Side-chain swaps in a minibinder against a heavy-metal-associated domain

The target is a heavy-metal-associated domain-containing protein from a Gemmatimonadaceae bacterium.

Target sequence: MRTIVMIDGMQAVHCVRAVQTALAMVPGISWCDVSMGRVEVEHDGRAVEPLLREAIGVAGFAVRTVHAERAVRRLPIIGDS

Starting binder sequence: SNSNEAEAAELRQRAFYLFYMAIEIVENASSPRQLRSGIRIFRRAIRYYRRAGVSIRYLRIILRRMERRLRRMENQ

Predicted starting complex, target first:
């Protein structure tokens, strides 16, 4: 699953590290990109919106929007039995 | 915004410094003593977050993982 979060108040580079640190503790994240005002996470479904909001709130920032993209299904070639 | 929001923001800022410090200590911990020190600071951060009205479910998940790691380290 891919979830995109838009964040208010990220105006300095140290904010990126703060958000990265908080998101690193969220279970189920396999990949994370944090840039100014924007977070993108790939996860196994455990990084639900309320948990992402809480993590980002812990880092001191307000979530403006959360957009969960439909999983672009990467069908397993060999895992389907 | 009102004075409650400003007070909550100040408490969140204090809490975040403790949270960040605790994470750094725990991530670099190589002994039970170091890990216990980080966990104690993390619990203090939780108290400030609670006073600020921040939901602590995310923080409790993290704390329980830290405590499990400490128990494993102490059993070695």

All structures and binding changes here are computed predictions, and none has been checked by experiment.

Problem. Binder Gly38 to Ala, in helix 2, is paired with Ile56 to Leu, in helix 3. Neither original residue touches the target consistently. Can such swaps matter?

Solution. Predicted binding is improved, and this mutant becomes the parent sequence, the base for further swaps and comparisons. Neither new residue makes steady contact, although binder Phe16 gains packing against target Val58. Alanine may stabilize the helix better than glycine, but the two swaps' effects cannot be separated.

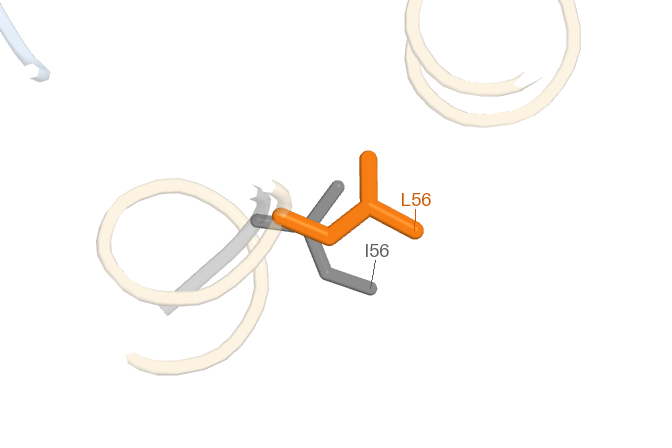
Binder Ile56 to Leu, old side chain gray and new orange, with no target residue (blue in close-ups) near enough to draw. Only one of the repeated predictions is pictured each time, with dashes for its possible hydrogen bonds; some don't hold up in repeat predictions, and the text doesn't count them.

Problem. In helix 1, binder Phe16 rests against target Ala18, Val58 and Ala59. What does Phe16 to Tyr do?

Solution. The swap is predicted to diminish binding greatly and is dropped. Tyrosine keeps only target Ala18, and binder Tyr58 loses hydrogen bonds to the backbone of target Met25 and Val26. The added hydroxyl may suit this nonpolar patch poorly.

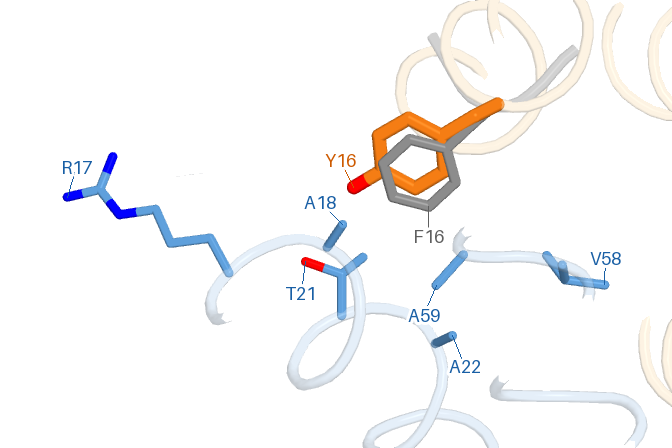
Binder Phe16 to Tyr, near target Ala18, Val58 and Ala59.

Problem. Binder Glu27, in helix 1, only grazes target Ala24. How does Glu27 to Asn fare?

Solution. The mutant is superior by the score and becomes the parent sequence. Asparagine has no lasting target contact. Elsewhere, some contacts lapse, while binder Tyr58 gains target Val58 and binder Ile61 gains target Leu51. Removing a charge at the rim may let the binder settle differently.

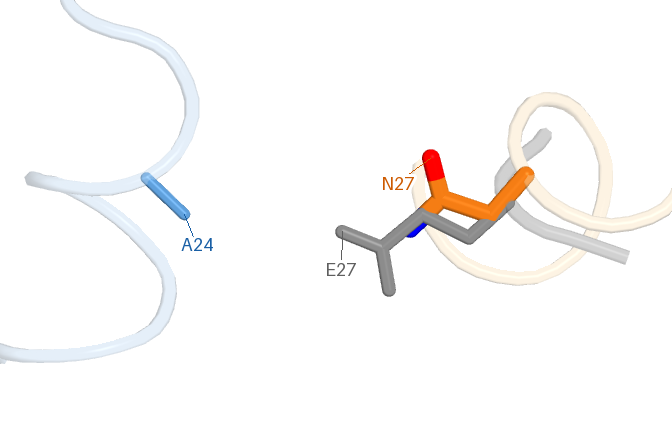
Binder Glu27 to Asn, beside target Ala24.

Problem. Binder Phe16 now touches target Ala18 and Ala59. What does Phe16 to Tyr do in this background?

Solution. Predicted binding is reduced, so phenylalanine stays. Tyrosine keeps the same partners, so the contacts do not explain the loss, though a cost for partly burying the hydroxyl would fit both attempts.

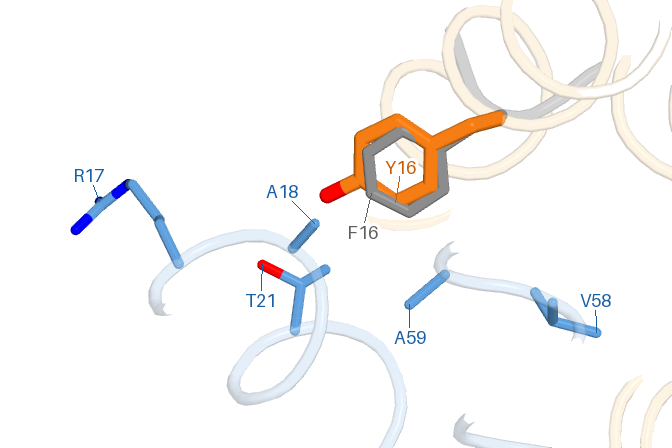
Binder Phe16 to Tyr, with target Ala18, Thr21 and Ala59.

Problem. Binder Tyr49, in helix 2, lies against target Val58 and hydrogen-bonds to its backbone. Binder loop residue Val54 brushes the same valine. What follows from Tyr49 to Ile with Val54 to Ile?

Solution. The mutant is far inferior by the score and is discarded. No reliable bound arrangement is predicted. Isoleucine lacks tyrosine's reach and hydroxyl, a plausible cause, but either swap could contribute.

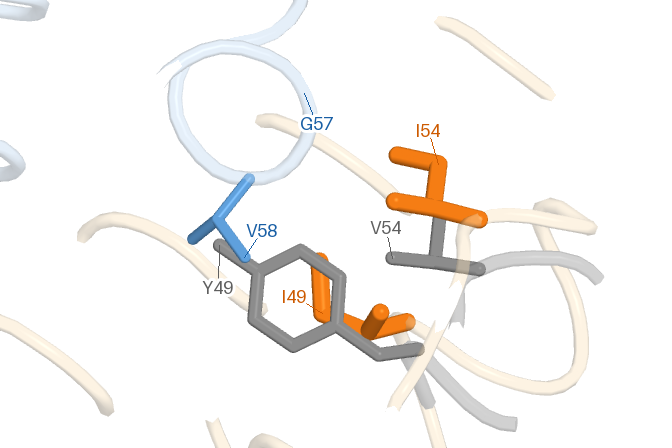
Binder Tyr49 to Ile and Val54 to Ile, near target Gly57 and Val58.

Problem. Binder Phe16 touches target Ala18 and Ala59. Binder Tyr58, in helix 3, nestles among target Met25, Val26, Glu54, Ala55 and Val58 and hydrogen-bonds to the target's Ala22 backbone. What about Phe16 to Val with Tyr58 to Ser?

Solution. Predicted binding is sharply reduced, and neither swap is kept. The binder's placement becomes uncertain. Replacing both rings with small side chains probably removes much of the buried surface.

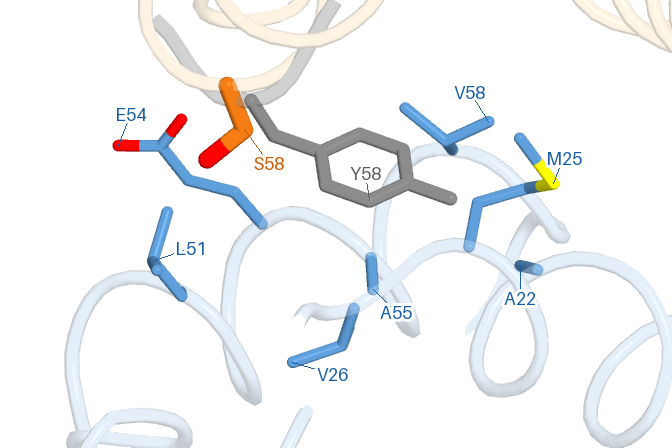
Binder Tyr58 to Ser, overlaid on the earlier pose among target Ala22, Met25, Leu51 and Val58.

Problem. Binder Tyr58 fills that same pocket, and its helix 3 neighbor Ile61 touches target Leu51. How do Tyr58 to Met and Ile61 to Thr fare together?

Solution. The pair is predicted to diminish binding severely and is rejected. The modelled complex is too uncertain to read. Methionine lacks the ring and hydroxyl, and threonine is more polar than isoleucine, so both may contribute.

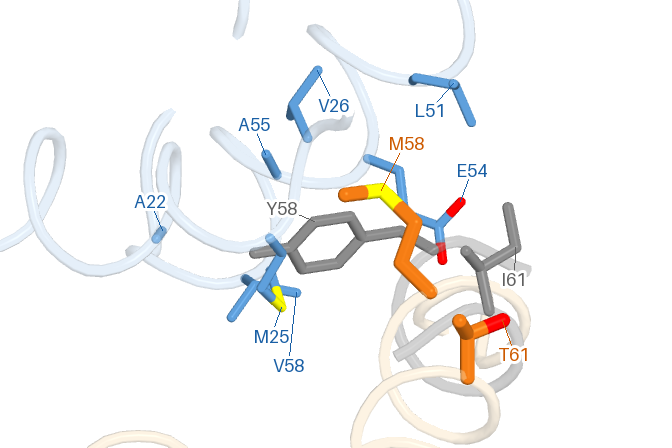
Binder Tyr58 to Met and Ile61 to Thr, with target Ala22, Met25 and Leu51.

Problem. In helix 3, the backbone of binder Arg57 hydrogen-bonds to target Glu54, and binder Ile62 leans on target Met25. What comes of Arg57 to Leu with Ile62 to His?

Solution. This mutant is much inferior by the score, and the parent sequence stands. No dependable docking emerges. A polar ring may fit poorly against methionine, and leucine cannot attract glutamate, but neither effect is isolated.

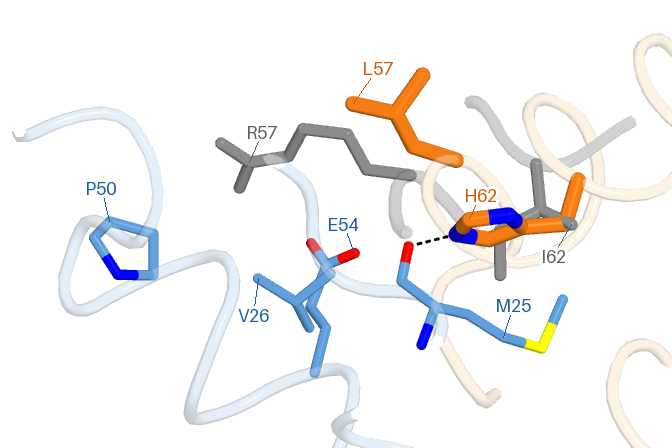
Binder Arg57 to Leu and Ile62 to His, near target Met25 and Glu54.

Problem. Binder Arg65, in helix 3, hydrogen-bonds to the backbone of target Met25. What does Arg65 to Gln do?

Solution. Predicted binding is essentially unchanged, and arginine stays. Glutamine only skims target Met25 and Pro27. The hydrogen bond may be worth little, or new packing by binder Tyr58 and Ile61 may offset its loss.

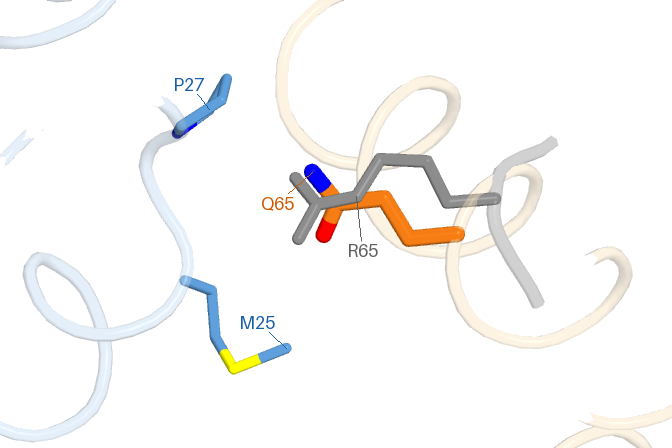
Binder Arg65 to Gln, beside target Met25 and Pro27.

Problem. Binder Ile62 sits against target Met25. What is the effect of Ile62 to Val?

Solution. The swap is predicted to boost binding and joins the parent sequence. Valine still meets target Met25, while binder Tyr58 adds packing with target Ala22 and Leu51, and binder Ile61 reaches target Pro27. The smaller side chain may seat helix 3 better, although the same gains accompany Arg65 to Gln without benefit.

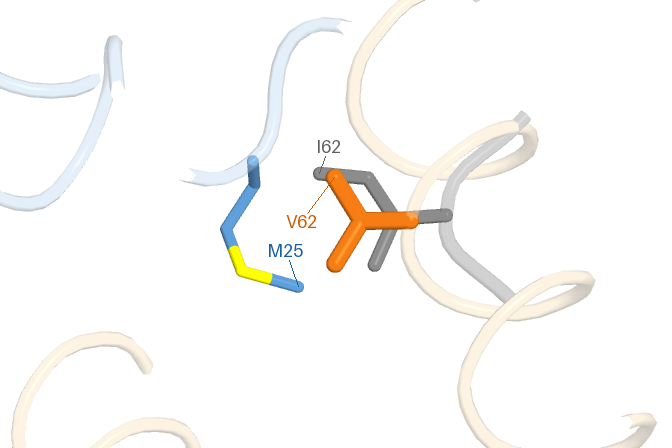
Binder Ile62 to Val, next to target Met25.

Problem. Binder Arg57 now lies along target Glu54 and forms a salt bridge with it. How does Arg57 to Thr compare?

Solution. The two are about level by the score, and arginine is retained. Threonine hydrogen-bonds to target Glu54 through both side chain and backbone, which may make up for the salt bridge.

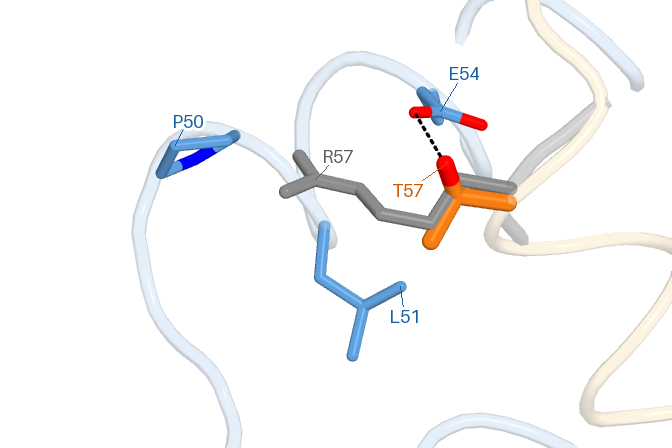
Binder Arg57 to Thr, with target Pro50, Leu51 and Glu54.

Problem. Binder Tyr58 now contacts target Ala22, Met25, Val26, Leu51, Glu54, Ala55 and Val58. What happens with Tyr58 to Leu?

Solution. Predicted binding is greatly reduced, so tyrosine stays. Leucine loses target Ala22, including the backbone hydrogen bond, along with target Val26 and Val58. Binder Ile23 and Ile61 also lose packing. The pocket seems to need tyrosine's length and hydroxyl as well as nonpolar bulk.

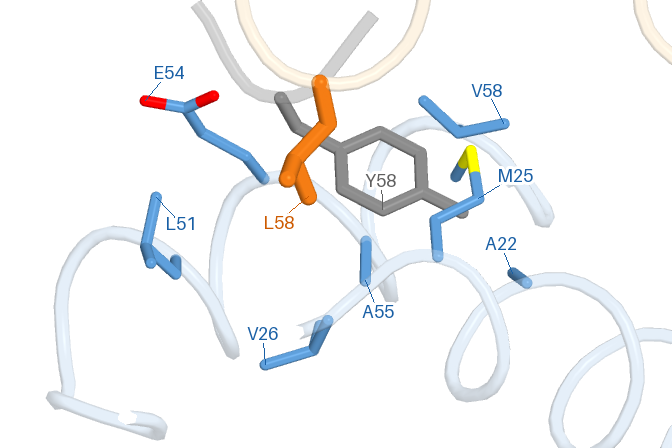
Binder Tyr58 to Leu, among target Ala22, Met25, Val26 and Val58.

Problem. Binder Ser55, in the loop before helix 3, touches and hydrogen-bonds to target Glu54. What does Ser55 to Pro do?

Solution. Predicted binding is about unchanged, and the swap is not adopted. Proline keeps the packing without the hydrogen bond. The backbone of binder Arg57 now bonds to that glutamate, perhaps compensating.

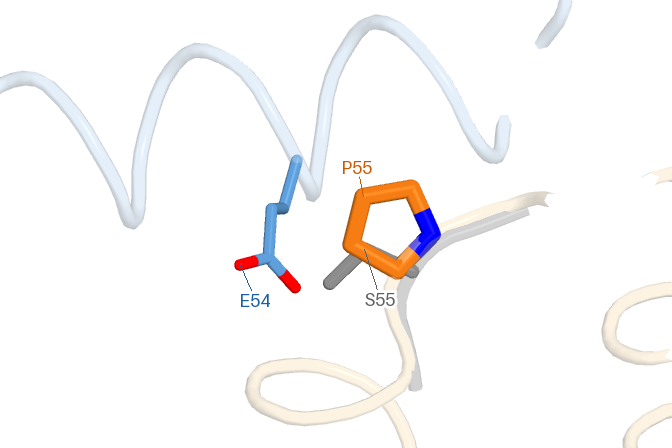
Binder Ser55 to Pro, beside target Glu54.

Problem. Binder Ser55 bonds to target Glu54, and binder Tyr58 spans the pocket from target Ala22 to Val58. What if Ser55 to Pro and Tyr58 to Leu are combined?

Solution. The mutant is inferior by the score and is set aside. Proline rests on target Glu54. Leucine keeps target Val26 this time but again misses target Ala22 and Val58, so the absent tyrosine is the likely cause.

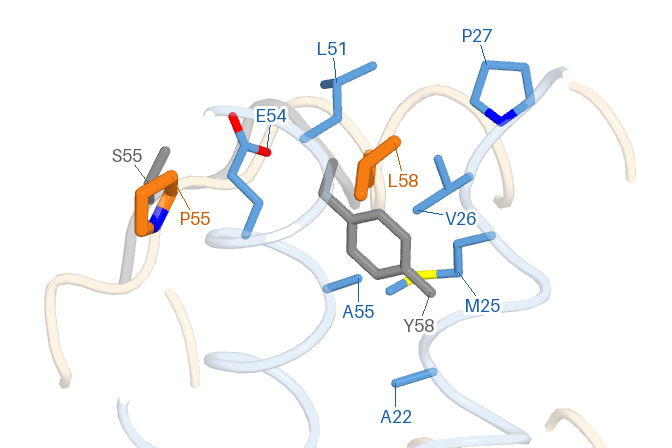
Binder Ser55 to Pro and Tyr58 to Leu, near target Met25, Val26 and Glu54.

Problem. Binder Tyr20, in helix 1, rests on target Thr21. How does Tyr20 to Glu fare?

Solution. It roughly ties by the score, and tyrosine remains. Glutamate makes only glancing contact with target Ala18 and Thr21, while binder Phe16 regains target Val58. This ring appears to contribute little.

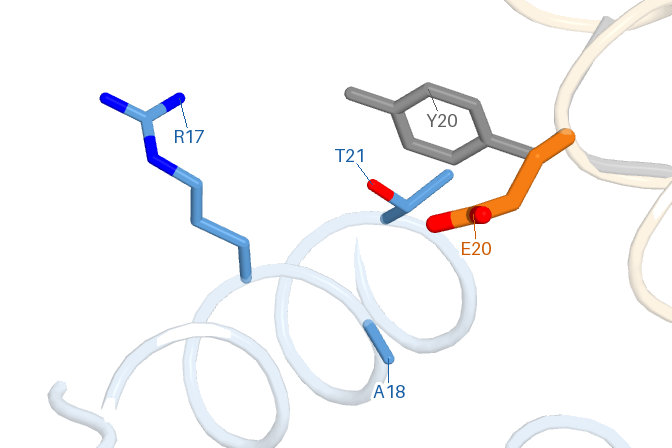
Binder Tyr20 to Glu, with target Arg17, Ala18 and Thr21.

Problem. Target Val58 is brushed by binder Val54 and pressed by binder Leu59 of helix 3. What results from Val54 to Tyr with Leu59 to Thr?

Solution. The pair is predicted to diminish binding and is dropped. Both new residues touch target Val58, and tyrosine also reaches target Gly57. However, binder Phe16 shifts from target Ala18 and Ala59 to Val58 and Gly60, and binder Phe19 leaves target Ala22. Added bulk or added polarity may be disturbing the fit.

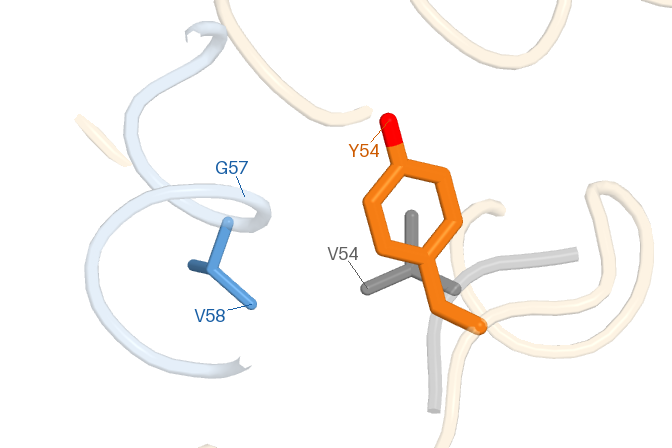
Binder Val54 to Tyr, beside target Gly57 and Val58.

Problem. Binder Leu59 presses against target Val58. What does Leu59 to Tyr do?

Solution. Predicted binding is steeply reduced, and leucine stays. The binder cannot be placed with confidence, so new contacts are unknown. There may be too little room for a large ring with a polar tip.

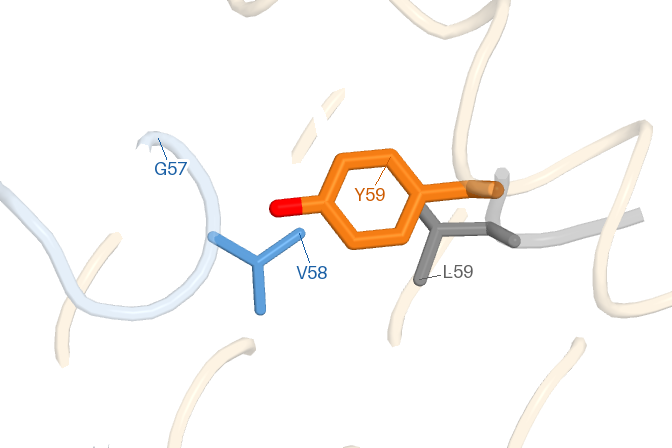
Binder Leu59 to Tyr, near target Gly57 and Val58.

Problem. Binder Arg65 still hydrogen-bonds to the backbone of target Met25. How does Arg65 to Met compare?

Solution. Predicted binding is practically unchanged, and the parent sequence is kept. Like glutamine, methionine lightly brushes target Met25 and Pro27, which suggests that the hydrogen bond is dispensable.

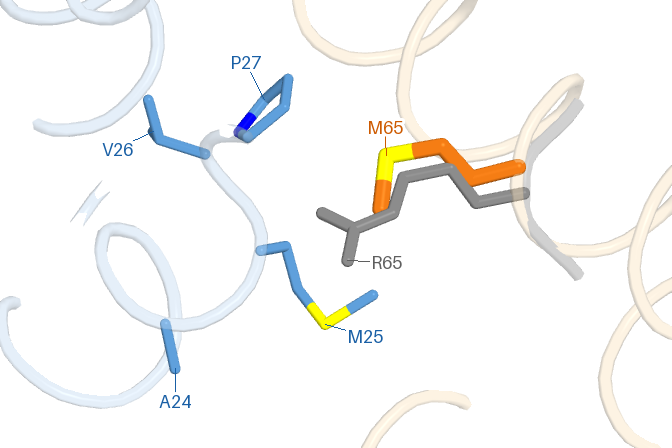
Binder Arg65 to Met, with target Ala24, Met25, Val26 and Pro27.

The best design carries Glu27 to Asn, Gly38 to Ala, Ile56 to Leu and Ile62 to Val, and is far superior to the start by the score.

Final binder sequence: SNSNEAEAAELRQRAFYLFYMAIEIVNNASSPRQLRSAIRIFRRAIRYYRRAGVSLRYLRIVLRRMERRLRRMENQ

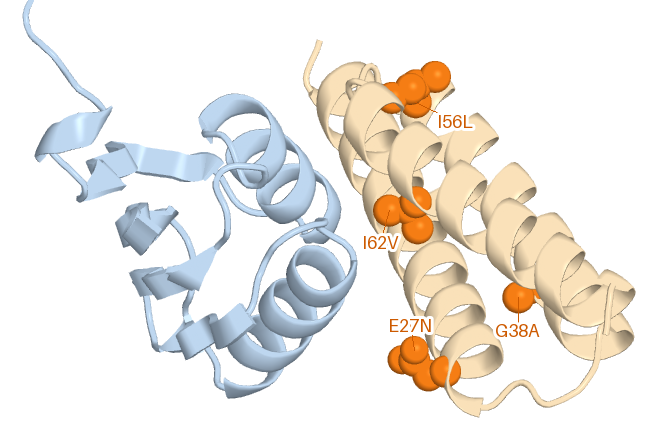
The final complex, with the target pale blue, the binder pale orange and side chains that differ from the start as orange spheres.

The predictions favor a binder that covers the target's nonpolar helical face around Ala22, Met25, Leu51 and Val58. Binder Tyr58 is the clearest anchor, combining a broad ring with a hydrogen bond to the target backbone. Around it, they favor phenylalanine at binder position 16, leucine at 59 and the compact valine at 62. Binder Tyr49 and Ile61 also look worth keeping, though they are changed only in paired swaps, and binder Phe19 and Ile23 supply nonpolar packing whose value is untested.

Binder positions 20, 55, 57 and 65 tolerate the alternatives tried, and swaps outside the contact surface can improve predicted binding. The predictions argue against shrinking binder Tyr58, adding a hydroxyl to binder Phe16 or putting a bulky ring in place of binder Leu59.